# A nanobody against a Sutterellaceae phage tail assembly protein

An aspartate, set between a glycine and a glutamate, marks one loop of this site on a phage tail assembly protein from Sutterellaceae. Nearby lie two helices and a second, largely nonpolar loop. Every structure and binding effect described here is computed, not measured.

The target, possibly one domain of the protein: MKPVEVILKTPVTYKGTTFEKLSFRVPILADVKALKMMGDEKTNAEAFDHVMQYAQRLCTTIEPAAFGQVTVEDSMAIAKAITPLFGVPPVGEND

The starting nanobody: DVQLQASGGGSVQAGGSLRLSCVASQNPSNFFALGWYRQVPGSQRERVALIRVGSIEYAGSVEGRFTISRDNAKNSIYLQMNNLKPEDSAVYYCRAMNFFIYWGQGTQVTVSS

Folding the sequences together gives this model.
Amino acid sequence: MKPVEVILKTPVTYKGTTFEKLSFRVPILADVKALKMMGDEKTNAEAFDHVMQYAQRLCTTIEPAAFGQVTVEDSMAIAKAITPLFGVPPVGEND
Amino acid sequence: DVQLQASGGGSVQAGGSLRLSCVASQNPSNFFALGWYRQVPGSQRERVALIRVGSIEYAGSVEGRFTISRDNAKNSIYLQMNNLKPEDSAVYYCRAMNFFIYWGQGTQVTVSS
């Protein structure tokens, strides 16, 4: 798996710097231990919030405190972009 | 926009087997978790089997008898149910999850003694 980048439609300005692109590293075991494995959520709100907690932890570009400025539209793009980093691995006879 | 279509339910005698199928509108590798749940009237849905990154989990009551699997080329998730018992009678639902939770339609399994 490779790190991912997301181009923001609404750039984030934090501590005098404007960020037009966010980068997210590949998760490691320590991340799962810190935030728990996804998959047991009971509501869509819980599921989205859990994905955003991972986004904040995996982001290498801005601090978690700056995520409050990310628009809903861009947060959906982030959720979509980082989902493959957590994809269920293939089992059985196909890819 | 994710669609899940479950099928394969039916009536069997105790000791029999059934294979449930769930066809997704996207590749199953696009989800954090894939699972099968079941519900008896008057009760909450219970998890039967779950595939996540690095693990496959089963409810204790079905372990050794049920096997969850997938075929990414066919966008399909399966539940092989062997040595069925009357207690396994329920409506079975497939579930997929990314940043949202998606449910398939239920498929009825009836096991008679």
């Amino acid at each position: 798996m490779k790190p991912v980048e997301v181009i923001l439609k609404t750039p984030v300005t934090y501590k005098g710097t404007t960020f037009e692109k966010l980068s997210f590293r590949v998760p490691i075991l320590a991340d799962v231990k810190a935030l728990k494995m996804m998959g047991d959520e009971k509501t869509n709100a819980e599921a989205f919030d859990h994905v955003m907690q991972y986004a904040q932890r995996l982001c290498t570009t801005i601090e978690p405190a700056a995520f409050g400025q990310v628009t809903v539209e861009d947060s959906m793009a982030i959720a979509k972009a980082i989902t493959p980093l957590f994809g269920v691995p293939p089992v059985g006879e196909n890819d | 926009d994710v669609q899940l279509q479950a099928s394969g339910g039916g009536s069997v005698q105790a000791g029999g087997s059934l294979r449930l199928s769930c066809v997704a509108s996207q590749n199953p590798s696009n989800f954090f978790a894939l699972g099968w749940y079941r519900q008896v009237p008057g009760s909450q849905r219970e998890r039967v089997a779950l595939i996540r990154v690095g693990s496959i989990e089963y409810a204790g009551s079905v372990e050794g008898r049920f096997t969850i699997s997938r075929d990414n080329a066919k966008n399909s998730i399966y539940l092989q149910m062997n040595n069925l018992k009357p207690e396994d009678s329920a409506v079975y639902y497939c579930r997929a999850m990314n940043f949202f939770i998606y449910w398939g339609q239920g498929t009825q399994v009836t096991v008679s003694s």

Numbering is sequential along each chain, with no antibody scheme. Mutations are always in the binder. Each round starts from the best design so far, and its mutations are kept only if they improve on it.

## The binder's loops and the target's loops

Round 1 is F31R+I51T. F31 in CDR1 shares a backbone hydrogen bond with target V88, and I51 in CDR2 packs against the same valine. The pair is predicted to be deleterious. No reliable pose emerges, though polar side chains may suit this nonpolar patch poorly.

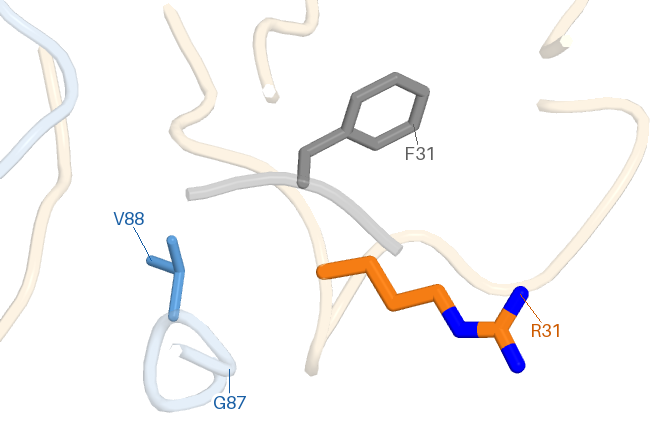
F31R near target G87 and V88, with the old side chain gray, the new one orange and target residues blue. Only one of the repeated predictions is pictured each time, with dashes for its possible hydrogen bonds; the text counts only contacts that most of the models share.

Round 2 is G54D+R95Y. G54 grazes target P89, while R95 in CDR3 hydrogen-bonds to the backbone of target G39 and E41. The design badly underperforms in silico. With no trustworthy pose, the two mutations cannot be judged separately.

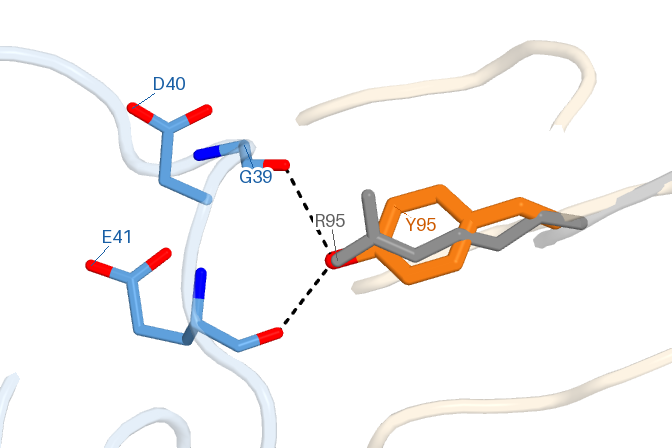
R95Y beside target G39, D40 and E41.

Round 3 tests F32I, at a ring resting on target M38, V51, T83 and F86. It is predicted to be beneficial and is kept. Isoleucine retains all but V51, and binder R52 gains contact with target G39. A smaller hydrophobic side chain may let the neighboring loops settle closer.

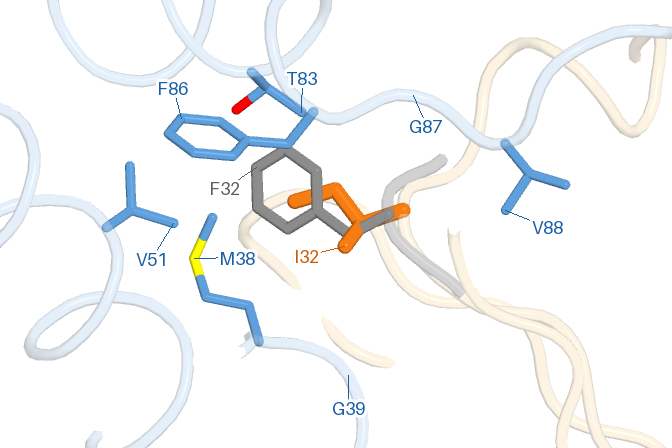
F32I among target M38, V51, T83 and F86.

Round 4 is F31T+I101A. F31 has its backbone bond to target V88; I101 lies against target K42 and T43, its backbone bonded to N44. The pair is predicted to destabilize the complex severely, and the pose is uncertain. Alanine may remove useful packing, but F31T could also be responsible.

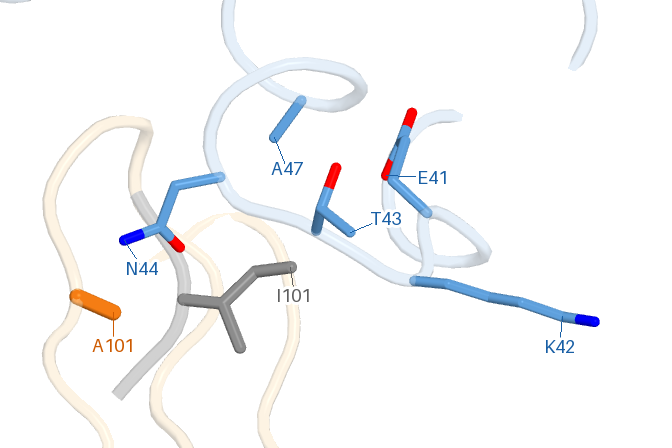
I101A beside target K42, T43 and N44.

## CDR2 and the acidic loop

Round 5 is R52L+V53E. R52 hydrogen-bonds to the backbone of target M37 and packs on M37 and G39; V53 brushes target M37 and F86 through P89. The predicted effect is strongly deleterious. L52 shifts to target L35 and M38, E53 meets F86, and binder A33, R95 and M97 lose their contacts with target G39. Leucine cannot replace arginine's hydrogen bond, and glutamate may be uncomfortable against an aromatic ring.

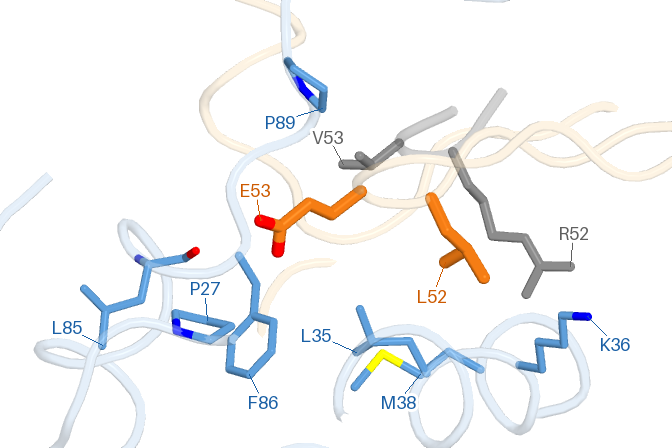
R52L+V53E near target L35, M38 and F86.

Round 6 changes that same arginine alone, with R52Y. It underperforms in silico. Tyrosine finds no lasting contact, and the same three binder contacts with target G39 disappear. Arginine's flexible reach to backbone carbonyls probably helps position this loop.

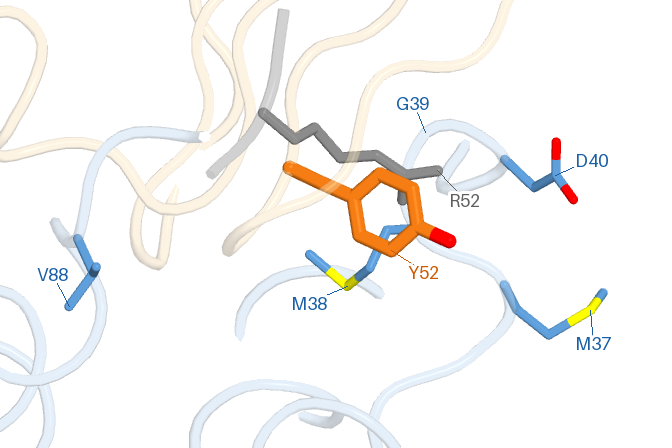
R52Y near target M37, G39 and D40.

Round 7 is L50K+F100M. L50 only skims target G39 and D40, while F100 packs on target N44 and M76. The pair is predicted to be neutral and is not kept. K50 forms a salt bridge with target D40 and a hydrogen bond to the M38 backbone, but M100 loses M76, and binder I32 loses target F86. Gains and losses may cancel.

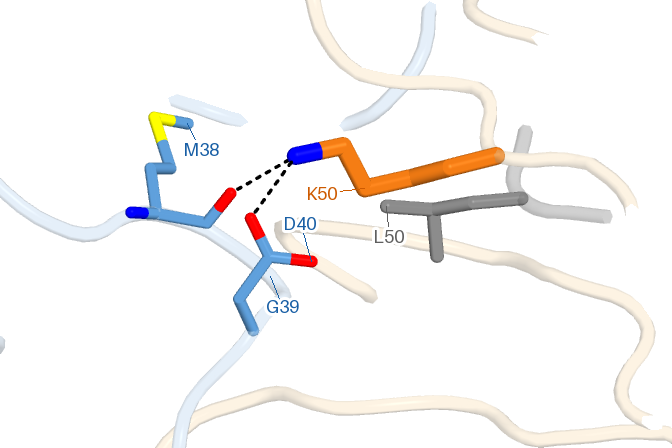
L50K beside target M38, G39 and D40.

## CDR3, the helices and the adjoining loops

Round 8 is N98S+F100Y. N98 lightly touches target T83, and F100 rests on target N44 and M76. These are predicted to destabilize the complex. S98 makes only glancing contacts and Y100 keeps both partners. Elsewhere, binder I32 loses target F86 and binder R52 stops packing on target G39, which may explain the cost.

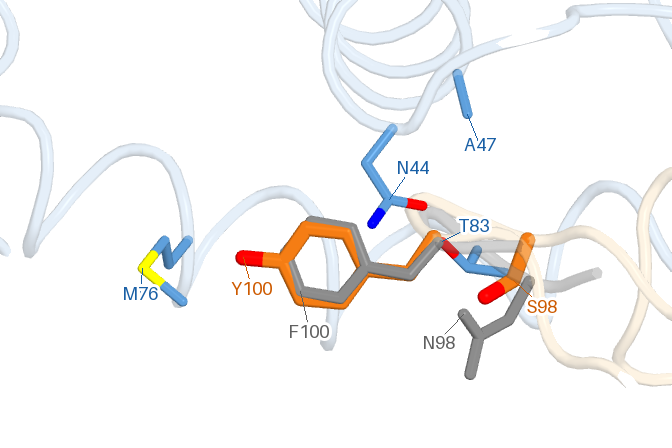
N98S+F100Y near target N44, A47, M76 and T83.

Round 9 is R95Y+F99Y. R95 bonds to the backbone of target G39 and E41; F99 sits among target F48, V51, A79 and K80. The design underperforms in silico. Yet Y95 preserves both bonds, and Y99 adds target M76 and a backbone bond with F48. The contacts do not explain this result.

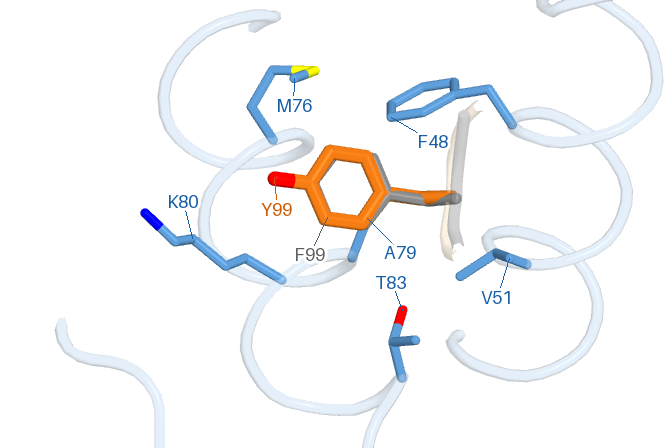
F99Y among target F48, V51, M76, A79 and K80.

Round 10 is R52S+F100Q, replacing the arginine on target M37 and G39 and the ring on target N44 and M76. The combination is predicted to be deleterious. Serine loses the hydrogen bond, probably being too short, and glutamine retains only N44. Either loss could matter.

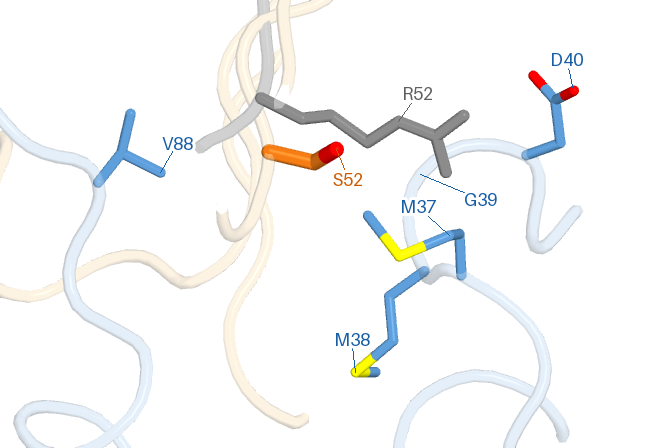
R52S near target M37, M38 and V88.

Round 11 is R95K+F99V, again changing the donor to target G39 and E41 and the ring among target F48, V51, A79 and K80. It outperforms in silico, and both mutations carry forward. Lysine keeps both hydrogen bonds, while valine touches just A79 and K80. Binder framework residues Y37 and R45 now engage target D40 and K42, although binder F31 loses its bond to target V88. Smaller side chains may let the framework approach, but neither mutation can take sole credit.

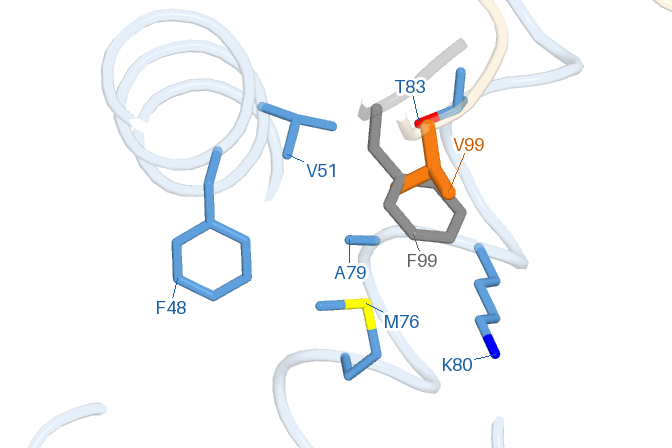
F99V near target F48, V51, A79 and K80.

Round 12 is V53I+V99P. V53 now packs on target G87 and V88, and V99 on target A79 and K80. The pair is predicted to destabilize the complex. I53 keeps only G87, and P99 trades K80 for target V51 and T83. Proline may constrain CDR3 awkwardly, or isoleucine may crowd the target loop.

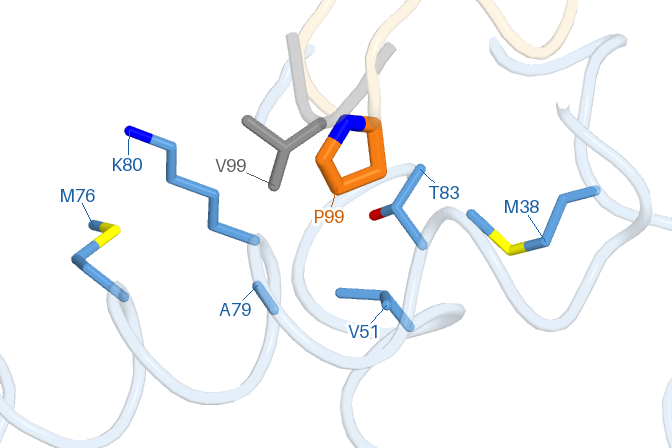
V99P near target V51, A79, K80 and T83.

## The rim and the hydrophobic patches

Round 13 is S29Y+V53S. S29 has no persistent contact, and V53 lies on target G87 and V88. The pair is predicted to stabilize the complex and is retained. Y29 just reaches target V91, S53 moves to target M37, and binder M97 regains target E41. A small residue at 53 may ease the fit, though the tyrosine could contribute.

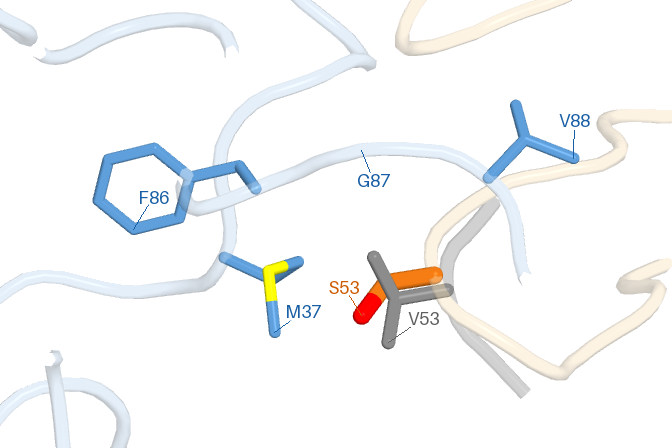
V53S near target M37, F86, G87 and V88.

Round 14 is N30D+E57D, at two positions without steady target contact. The predicted effect is neutral, so neither is adopted. Both aspartates also stay clear of the target, which probably explains the indifference.

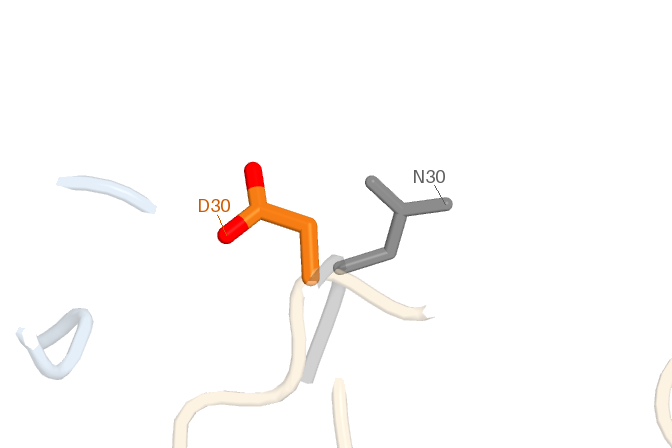
N30D, with no target residue close enough to draw.

Round 15 is I32F+L34I. I32 now packs on target T83, F86 and G87, while L34 makes no regular contact. The design underperforms in silico by a wide margin. F32 touches target M38 and T83 but loses F86 and G87, and I34 stays off the interface. This fits the preference for isoleucine in round 3, although L34I may also disturb the nanobody's core.

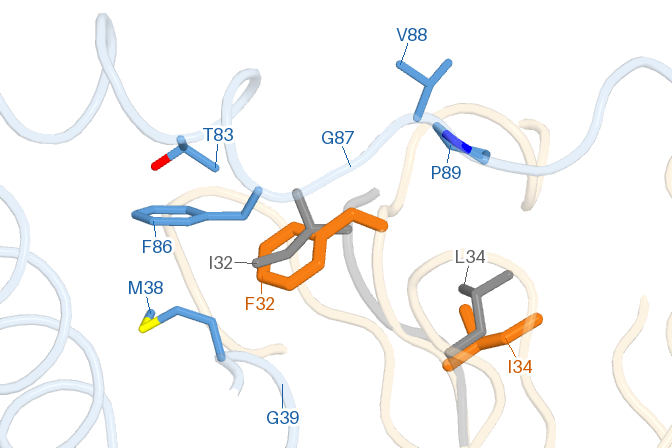
I32F+L34I near target M38, T83, F86 and G87.

Round 16 is I32V+K95I, altering the packing on target T83, F86 and G87 and the bonds to target G39 and E41. It is predicted to be highly deleterious, with no dependable pose. Isoleucine's side chain cannot donate hydrogen bonds as arginine, lysine and tyrosine can, and valine may underfill position 32.

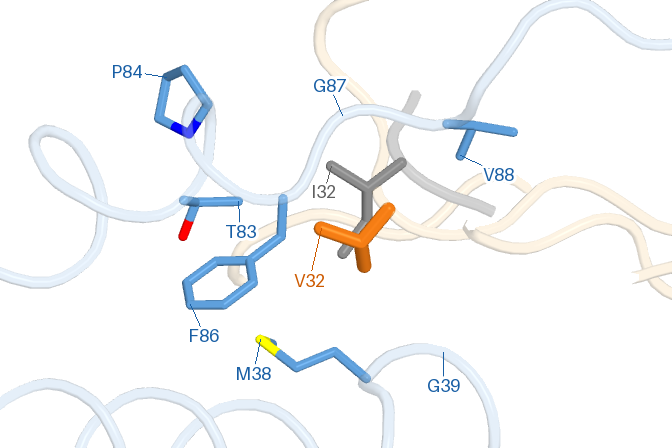
I32V near target T83, F86 and G87.

Round 17 is Y29R+N98L, at residues that graze target V91 and T83, respectively. The pair underperforms in silico. R29 has no stable partner, L98 still only grazes T83, and binder W103 loses its bond to the target K42 backbone. These small shifts offer no clear explanation.

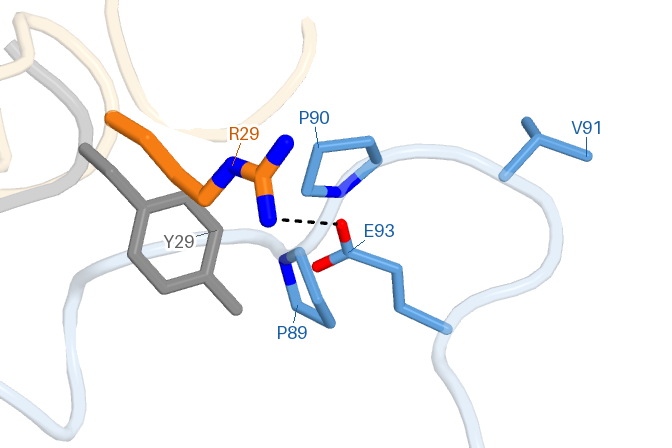
Y29R near target P89, P90, V91 and E93.

Round 18 tests A33V, where alanine packs against target G39. It is predicted to destabilize the complex greatly. Valine still touches G39, but binder Y37 loses target D40 and K42, and binder R47 no longer packs on D40. Two extra methyl groups probably push the loop off the framework.

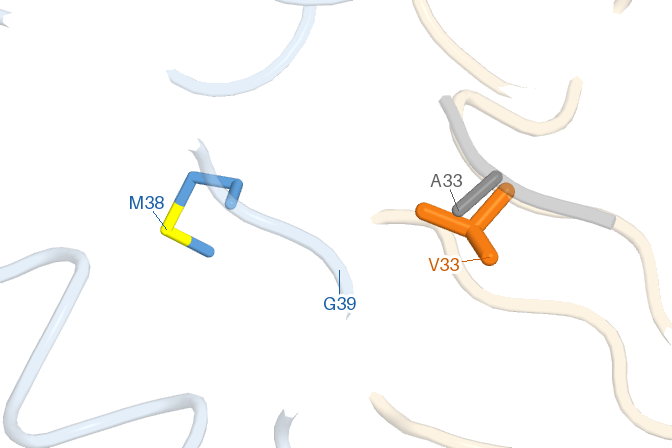
A33V beside target M38 and G39.

Round 19 tests V99Y, replacing the valine on target A79 and K80. The mutation is predicted to be strongly deleterious. Tyrosine keeps both contacts and adds target T83, so lost packing here is not the cause. Together with rounds 9 and 11, this suggests that a bulky ring fits poorly against this helix.

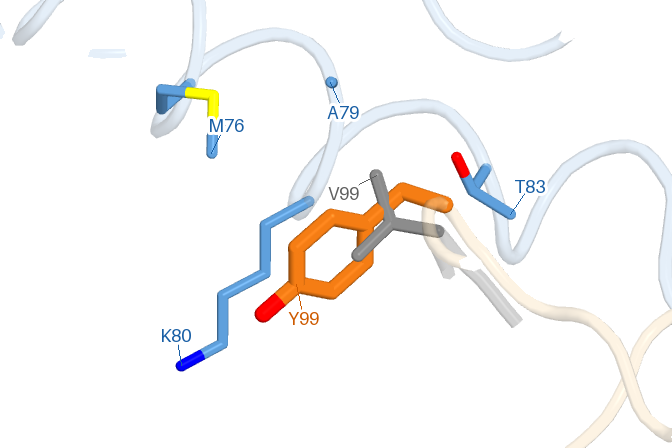
V99Y near target A79, K80 and T83.

## What the target wants

The best design overall comes from round 13 and carries S29Y+F32I+V53S+R95K+F99V. It far outperforms the start in silico, with a confidently modelled interface.

Its sequence: DVQLQASGGGSVQAGGSLRLSCVASQNPYNFIALGWYRQVPGSQRERVALIRSGSIEYAGSVEGRFTISRDNAKNSIYLQMNNLKPEDSAVYYCKAMNVFIYWGQGTQVTVSS

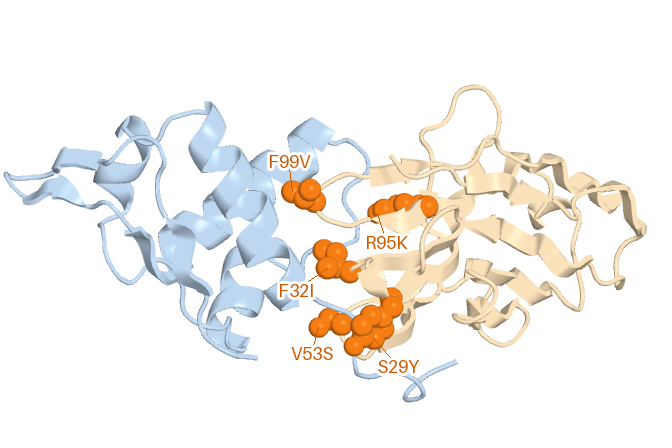
The whole final complex, with the target pale blue, the binder pale orange and side chains that differ from the start as orange spheres.

The predictions favor a close embrace of the target loop from M37 to T43. Its backbone takes hydrogen bonds from binder R52 and K95, so these positions suit long, flexible donors. Binder Y37 and R47 hold target D40, binder M97 and I101 supply nonpolar packing, and binder position 33 should stay small against target G39.

On the helices, the predictions favor moderate hydrophobic side chains: binder I32 against target T83 and the adjoining F86, and binder V99 against target A79 and K80. Binder F100 covers target M76, and no design replacing it improves. Serine at 53 and tyrosine at 29 are supported only as a pair.

The predictions argue against replacing R52, enlarging A33, or placing aromatic rings at 32 or 99. Extra contacts, even a new salt bridge, do not by themselves bring a predicted gain.